Engineer: The target is COMM domain containing 4, with sequence: RFRFCGDLDCPDWVLAEISTLAKISSVKLKLICAQVLRDLLGEAIEYEKILKLTSDAKLESGDVKATIAVLGFILSSAAKHNVDSESLSSELQQLGLPKEHAGGLCRSYEEKQSSLQDSLRACSLRQLKQAQALMNTLL

The starting minibinder is: GPFDLDLVVGDFRLMAYAFEDDGKYRAPIMFVLLKDPEKNRFEKTIEGYENSDEIVTAIVYLFKDFIQKN

The two are predicted to dock like this:
């Protein structure tokens, strides 16, 4: 059970992608996290920069997009559940992310946590209301 | 842009993260029965949806089916 997963077990797809994150150097992972945070905050993501940062890890195009997606999930889910950077680092390490990688990710997270919480509230609300309305109709 | 869904209906929880891939929406999803989240758990990645309204509708119908089976 993990706080960043809403007190649930980590989703299998997230666990699988954490091993891929370890293939990227911790310094480069931090830079990728900064780009993913730009995307989550509504800014332009520089996809070519991410491709260069992942080139040494020999990831295919689909793996790069999966890396962007799992980082987006980790950062947004941690923010949604109000997980502090220390707890997030500890939980990611329990899931197999090396300490250096978790540290870099969580430093980026700490700097943007409040902005990310505000952005998620604004961006996801419409889809949540649509889902709730549809569920009420379907029972 | 990417978005998440996190919805509780009775004893059931839906968690999904939707994002754009090649101009279409893709989403890993997870549904759980909160009383027994390890046994009554469904995970799937759905893809190929033209817009957010379509993928949200698909997710909700899958969640309804999960609820009805449990």

Analyst: Every structure and verdict here reflects a computed view of the interface, not a laboratory measurement.

Engineer: Do D to E at position 4, L to S at 5 and T to Y at 57 leave the binder's affinity intact?

Analyst: No, predicted affinity drops sharply, and the candidate has no reliable placement. Originally, binder D4 pairs with target K80, while L5 and T57 touch the target's last helix. Losing leucine's nonpolar surface may contribute.

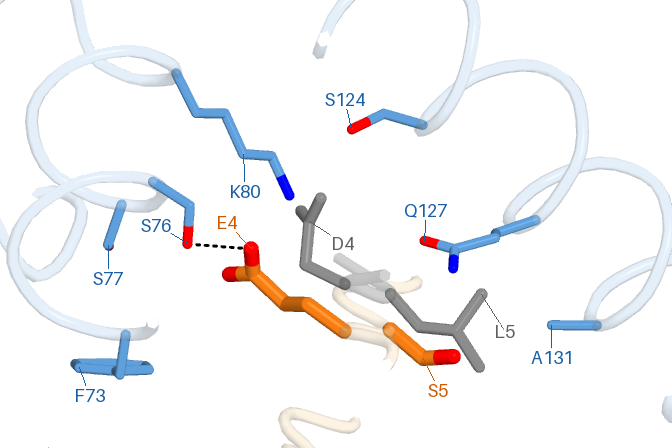
Replacements at binder positions 4 and 5 near target K80, Q127 and A131, with old side chains gray, new ones orange and target residues blue. Throughout, dashed lines are the polar contacts of just the one model drawn; only those that persist from model to model count as bonds in the text.

Engineer: Would D to S at position 4, L to D at 5 and V to L at 60 beat the parent sequence?

Analyst: Probably not; it is predicted to fall far short. Its position is uncertain, but aspartate may be unwelcome where binder L5 meets target A131, and leucine may crowd V60's place against target A131, L134 and M135.

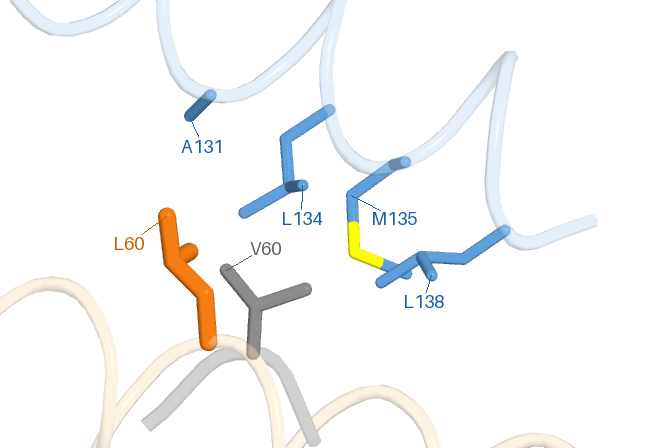
V to L at position 60, with target A131, L134 and M135.

Engineer: Are F to M at position 19, E to K at 38 and E to K at 43 an improvement?

Analyst: No, a large predicted step backward, without a dependable pose. Lysines look attractive near target D9 and D12, yet binder E43 hydrogen-bonds to that D12's backbone. Disturbing this bond, or F19's contact with target A69, could outweigh better charge matching.

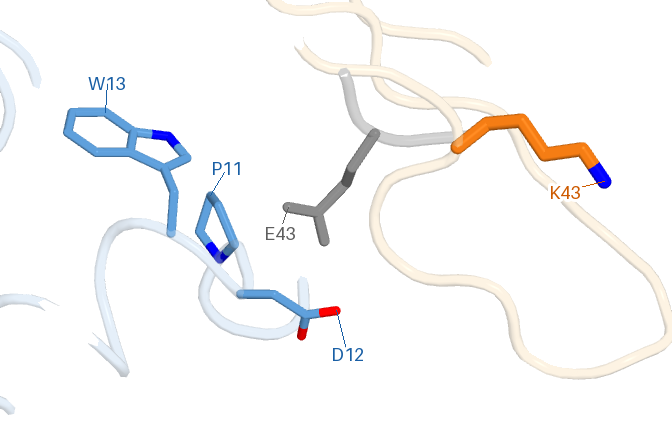
E to K at position 43, overlaid on the parent's pose, with target P11, D12 and W13.

Engineer: Better, worse or tie: D to Y at position 6, D to Q at 21, D to L at 53 and V to N at 56?

Analyst: Far worse in the prediction, with no trustworthy arrangement. The replacements remove the charges paired with target K80, K65 and R126, and make a contact with target A131 polar. Any of these could matter.

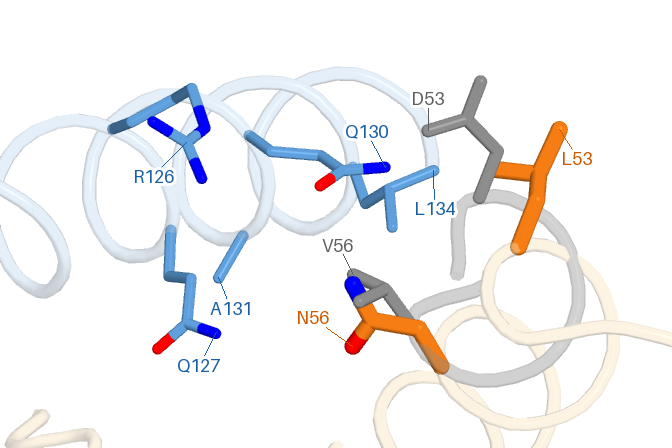
Replacements at binder positions 53 and 56, with target R126, Q130 and A131.

Engineer: Is affinity intact after D to L at position 4, P to F at 28, M to Y at 30 and L to A at 62?

Analyst: Predicted affinity actually rises greatly, making this the parent sequence. Binder L4 trades a salt bridge for packing against target F73, S77 and K80, keeping its backbone bond to S124. Binder Y30 adds a hydrogen bond to target D9's backbone, F28 retains contact with target W13, and A62 makes no lasting contact. The added packing and bond plausibly help, though neither is isolated.

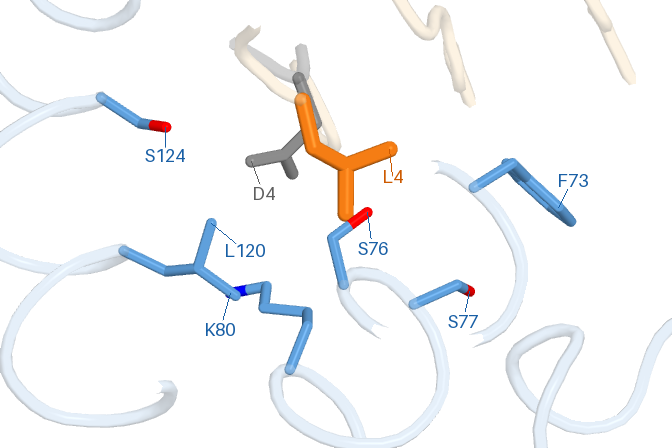
D to L at position 4, with target F73, S77, K80 and S124.

Engineer: If built, would R to K at position 13, F to L at 28, Y to R at 30 and E to T at 43 beat this parent?

Analyst: Probably not; it is expected to trail badly. Binder R30 gains a salt bridge to target D9, but K13 loses arginine's bonds to target G6 and H81, and T43 loses those to the target backbone at D12 and W13. The shorter side chains probably cannot reach.

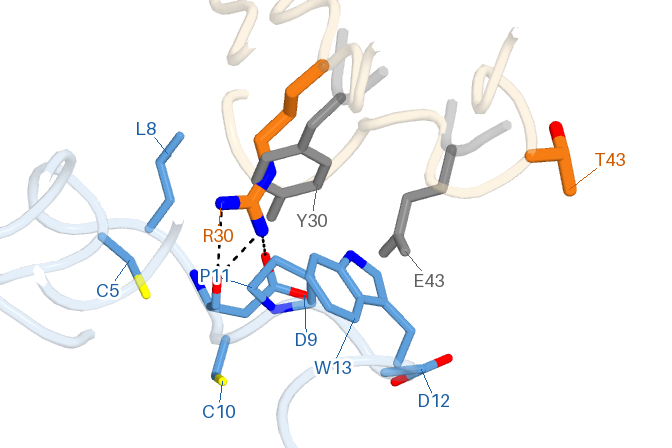
Replacements at binder positions 30 and 43, with target D9, P11 and D12.

Engineer: Do L to F at position 5, F to M at 19 and F to K at 28 improve binding?

Analyst: No, predicted binding is on par, so the parent stays. Binder F5, M19 and K28 still meet target Q127, A69 and W13 respectively, suggesting some tolerance, although D21's salt bridge to target K65 disappears.

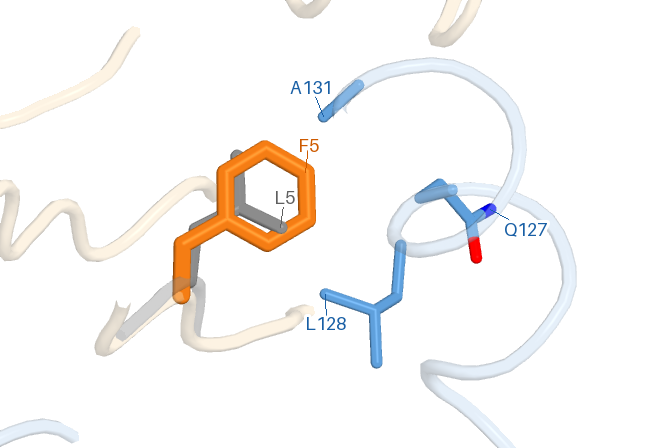
L to F at position 5, with target Q127, L128 and A131.

Engineer: How would you tag L to I at position 7, Y to L at 17, E to Y at 38 and V to L at 56?

Analyst: Worse, as modelled. Binder Y17 spans target L40, A69, G72 and F73; leucine keeps only A69 and shifts toward target W13 and V70. The other replacements keep or add neighbours, so the missing ring is a reasonable suspect.

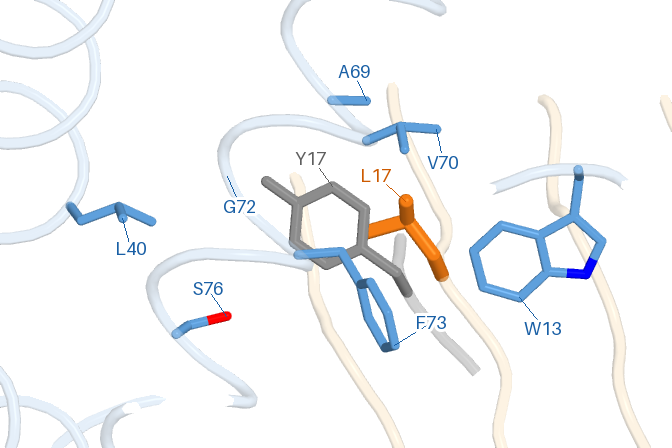
Y to L at position 17, with target W13, A69, G72 and F73.

Engineer: Does affinity survive L to M at position 5, V to L at 32 and D to E at 53?

Analyst: No, computed affinity drops. Binder E53 keeps its charge but loses the salt bridge to target R126, suggesting that length matters. Binder M5 only grazes the target, while L32 still touches target L8.

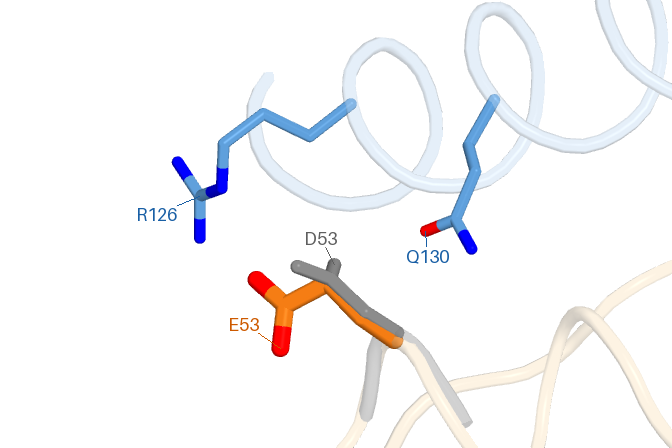
D to E at position 53, with target R126 and Q130.

Engineer: Would a candidate with R to K at position 41, E to K at 54 and V to I at 56 beat the parent?

Analyst: Probably not; they are predicted to be about even. Binder I56 keeps valine's neighbours, and position 54 still makes no stable contact. Binder K41 gives up salt bridges to target D9 and D12, which therefore may be dispensable.

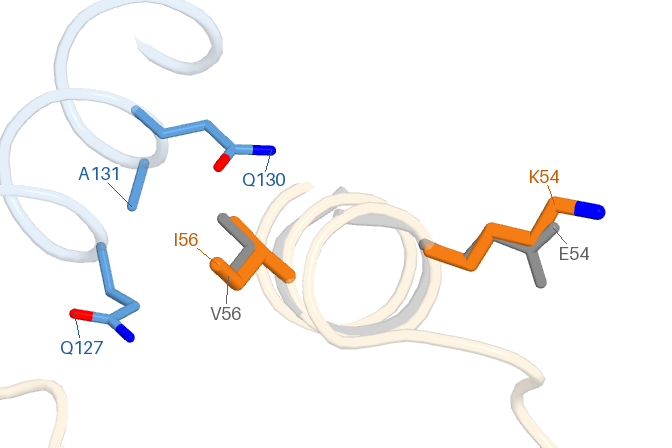
Replacements at binder positions 54 and 56, with target Q127, Q130 and A131.

Engineer: Are L to A at position 34, E to R at 38 and Y to F at 61 an improvement?

Analyst: No, they are on par in the prediction. Binder position 38 swaps salt bridge partners, from target R1 to D9, perhaps an even trade. Binder F61 still rests against target L138, and L34 has little contact to lose.

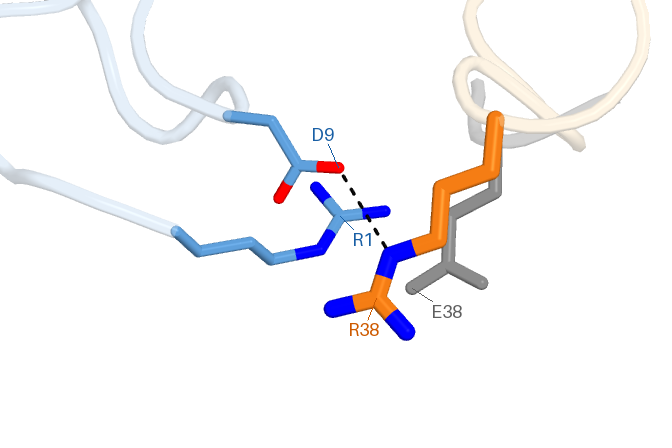
E to R at position 38, with target R1 and D9.

Engineer: Which tag fits L to P at position 7, R to K at 13, F to D at 28 and Y to L at 30?

Analyst: Worse, by prediction. Binder K13 and L30 lose the hydrogen bonds to target G6, H81 and D9, while D28 stays against target W13. Binder P7 still touches target L128, but proline lacks a backbone NH and may unsettle its strand.

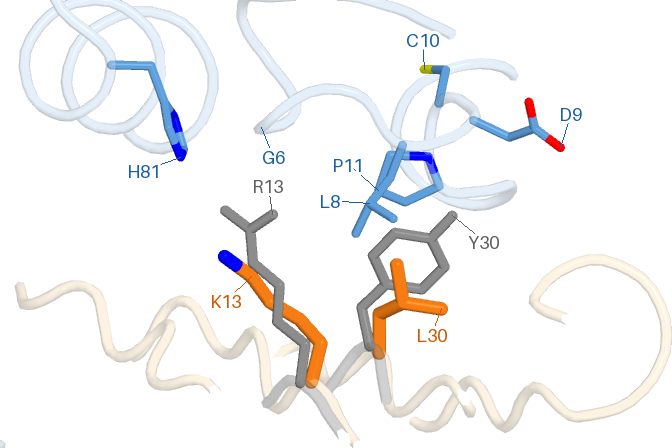
Replacements at binder positions 13 and 30, with target G6, L8, D9 and H81.

Engineer: Do L to F at position 5, D to L at 21, Y to F at 30 and Y to W at 61 preserve affinity?

Analyst: No, predicted affinity falls steeply. Lacking a hydroxyl, binder F30 loses the bond to target D9; it also leaves target P11. Binder L21 cannot form a salt bridge with target K65. Those losses seem likelier causes than F5 and W61, which keep their partners.

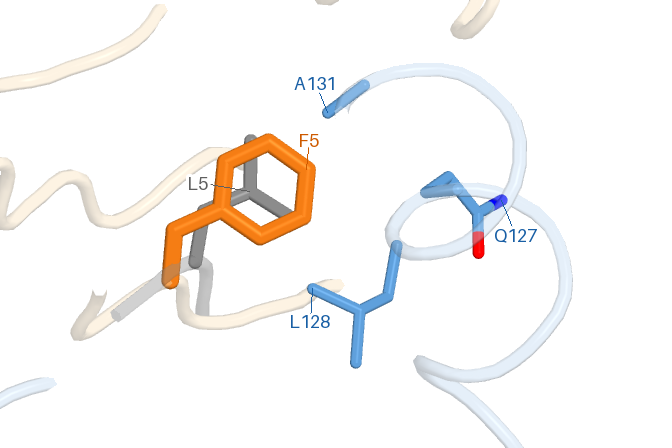
L to F at position 5, beside target Q127, L128 and A131.

Engineer: Would F to E at position 28, I to M at 29 and L to N at 33 beat the parent?

Analyst: Most likely, yes; predicted binding improves, and this becomes the parent sequence. Binder E28 still lies against target W13, M29 and N33 make no persistent target contact, and M15 newly touches target C5. These small changes do not clearly explain the gain.

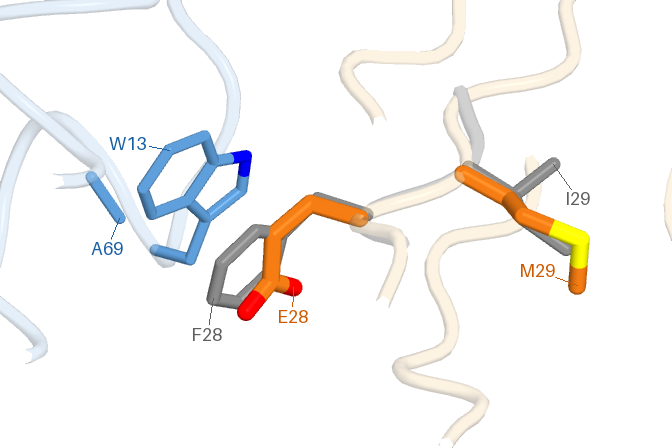
Replacements at binder positions 28 and 29, with target W13 and A69.

Engineer: Do D to L at position 6, D to Y at 53 and V to S at 56 improve on that?

Analyst: No, they are a major predicted setback. Binder L6 loses the bond to target H81, and Y53 the salt bridge to target R126. Binder S56 hydrogen-bonds to target Q127, perhaps poor compensation for valine's snug fit against target Q127, Q130 and A131.

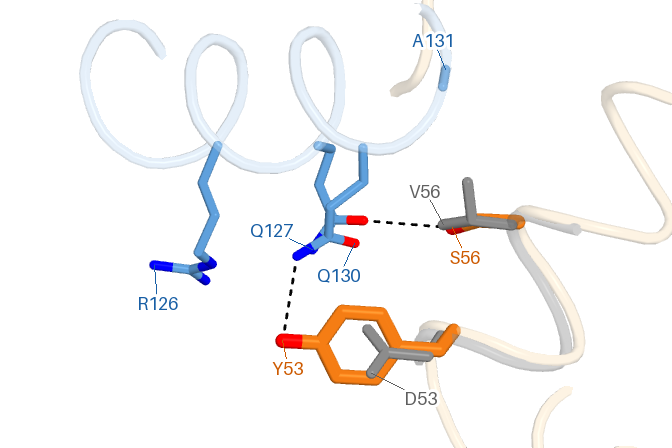
Replacements at binder positions 53 and 56, with target R126, Q127, Q130 and A131.

Engineer: Better, worse or tie: M to D at position 15, F to Y at 19, E to F at 28 and Y to E at 30?

Analyst: Much worse, as computed. Binder D15 pairs with target K80 but abandons C5 and F73, and binder E30 merely brushes target L8. Charges probably suit these nonpolar patches poorly, even though binder Y19 keeps its contact and F28 gains neighbours.

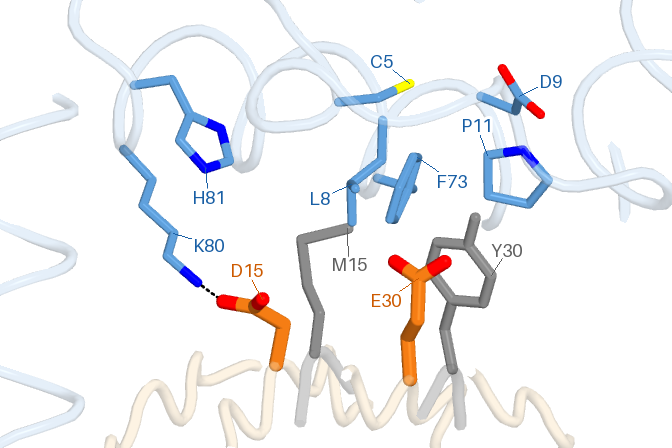
Replacements at binder positions 15 and 30, with target C5, L8, F73 and K80.

Engineer: Which design comes out best overall?

Analyst: The one carrying L4, E28, M29, Y30, N33 and A62, predicted to bind far better than the start: GPFLLDLVVGDFRLMAYAFEDDGKYRAEMYFVNLKDPEKNRFEKTIEGYENSDEIVTAIVYAFKDFIQKN

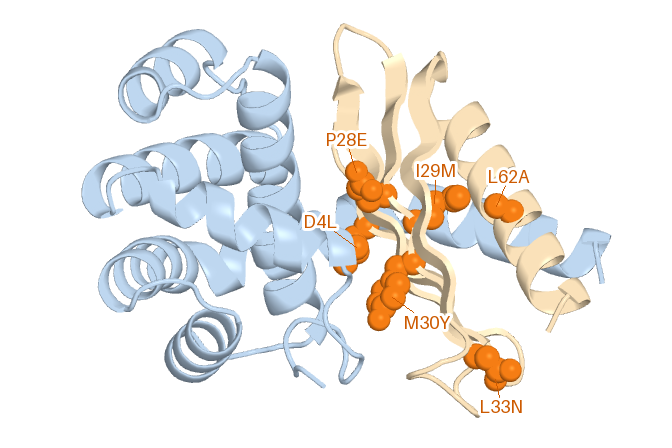
The final complex, with the target pale blue, the binder pale orange and side chains that differ from the start as orange spheres.

Engineer: What does this target want from a binder?

Analyst: Because replacements come in groups, individual preferences are inferred. The predictions favor nonpolar or aromatic binder residues at 4, 15 and 17 around target F73, and compact nonpolar ones at 56 and 60 around target A131. They favor hydrogen bonds from binder R13, Y30 and E43 to the backbone near the target's N-terminus, plus aspartate at 53 for target R126. Binder position 28 accepts varied side chains against target W13.

They disfavor candidates that shorten binder residues 13 or 43, remove tyrosine at 17 or 30, put acids at 5 or 15, or make 56 polar. A new salt bridge does not appear to repay lost packing and backbone hydrogen bonds.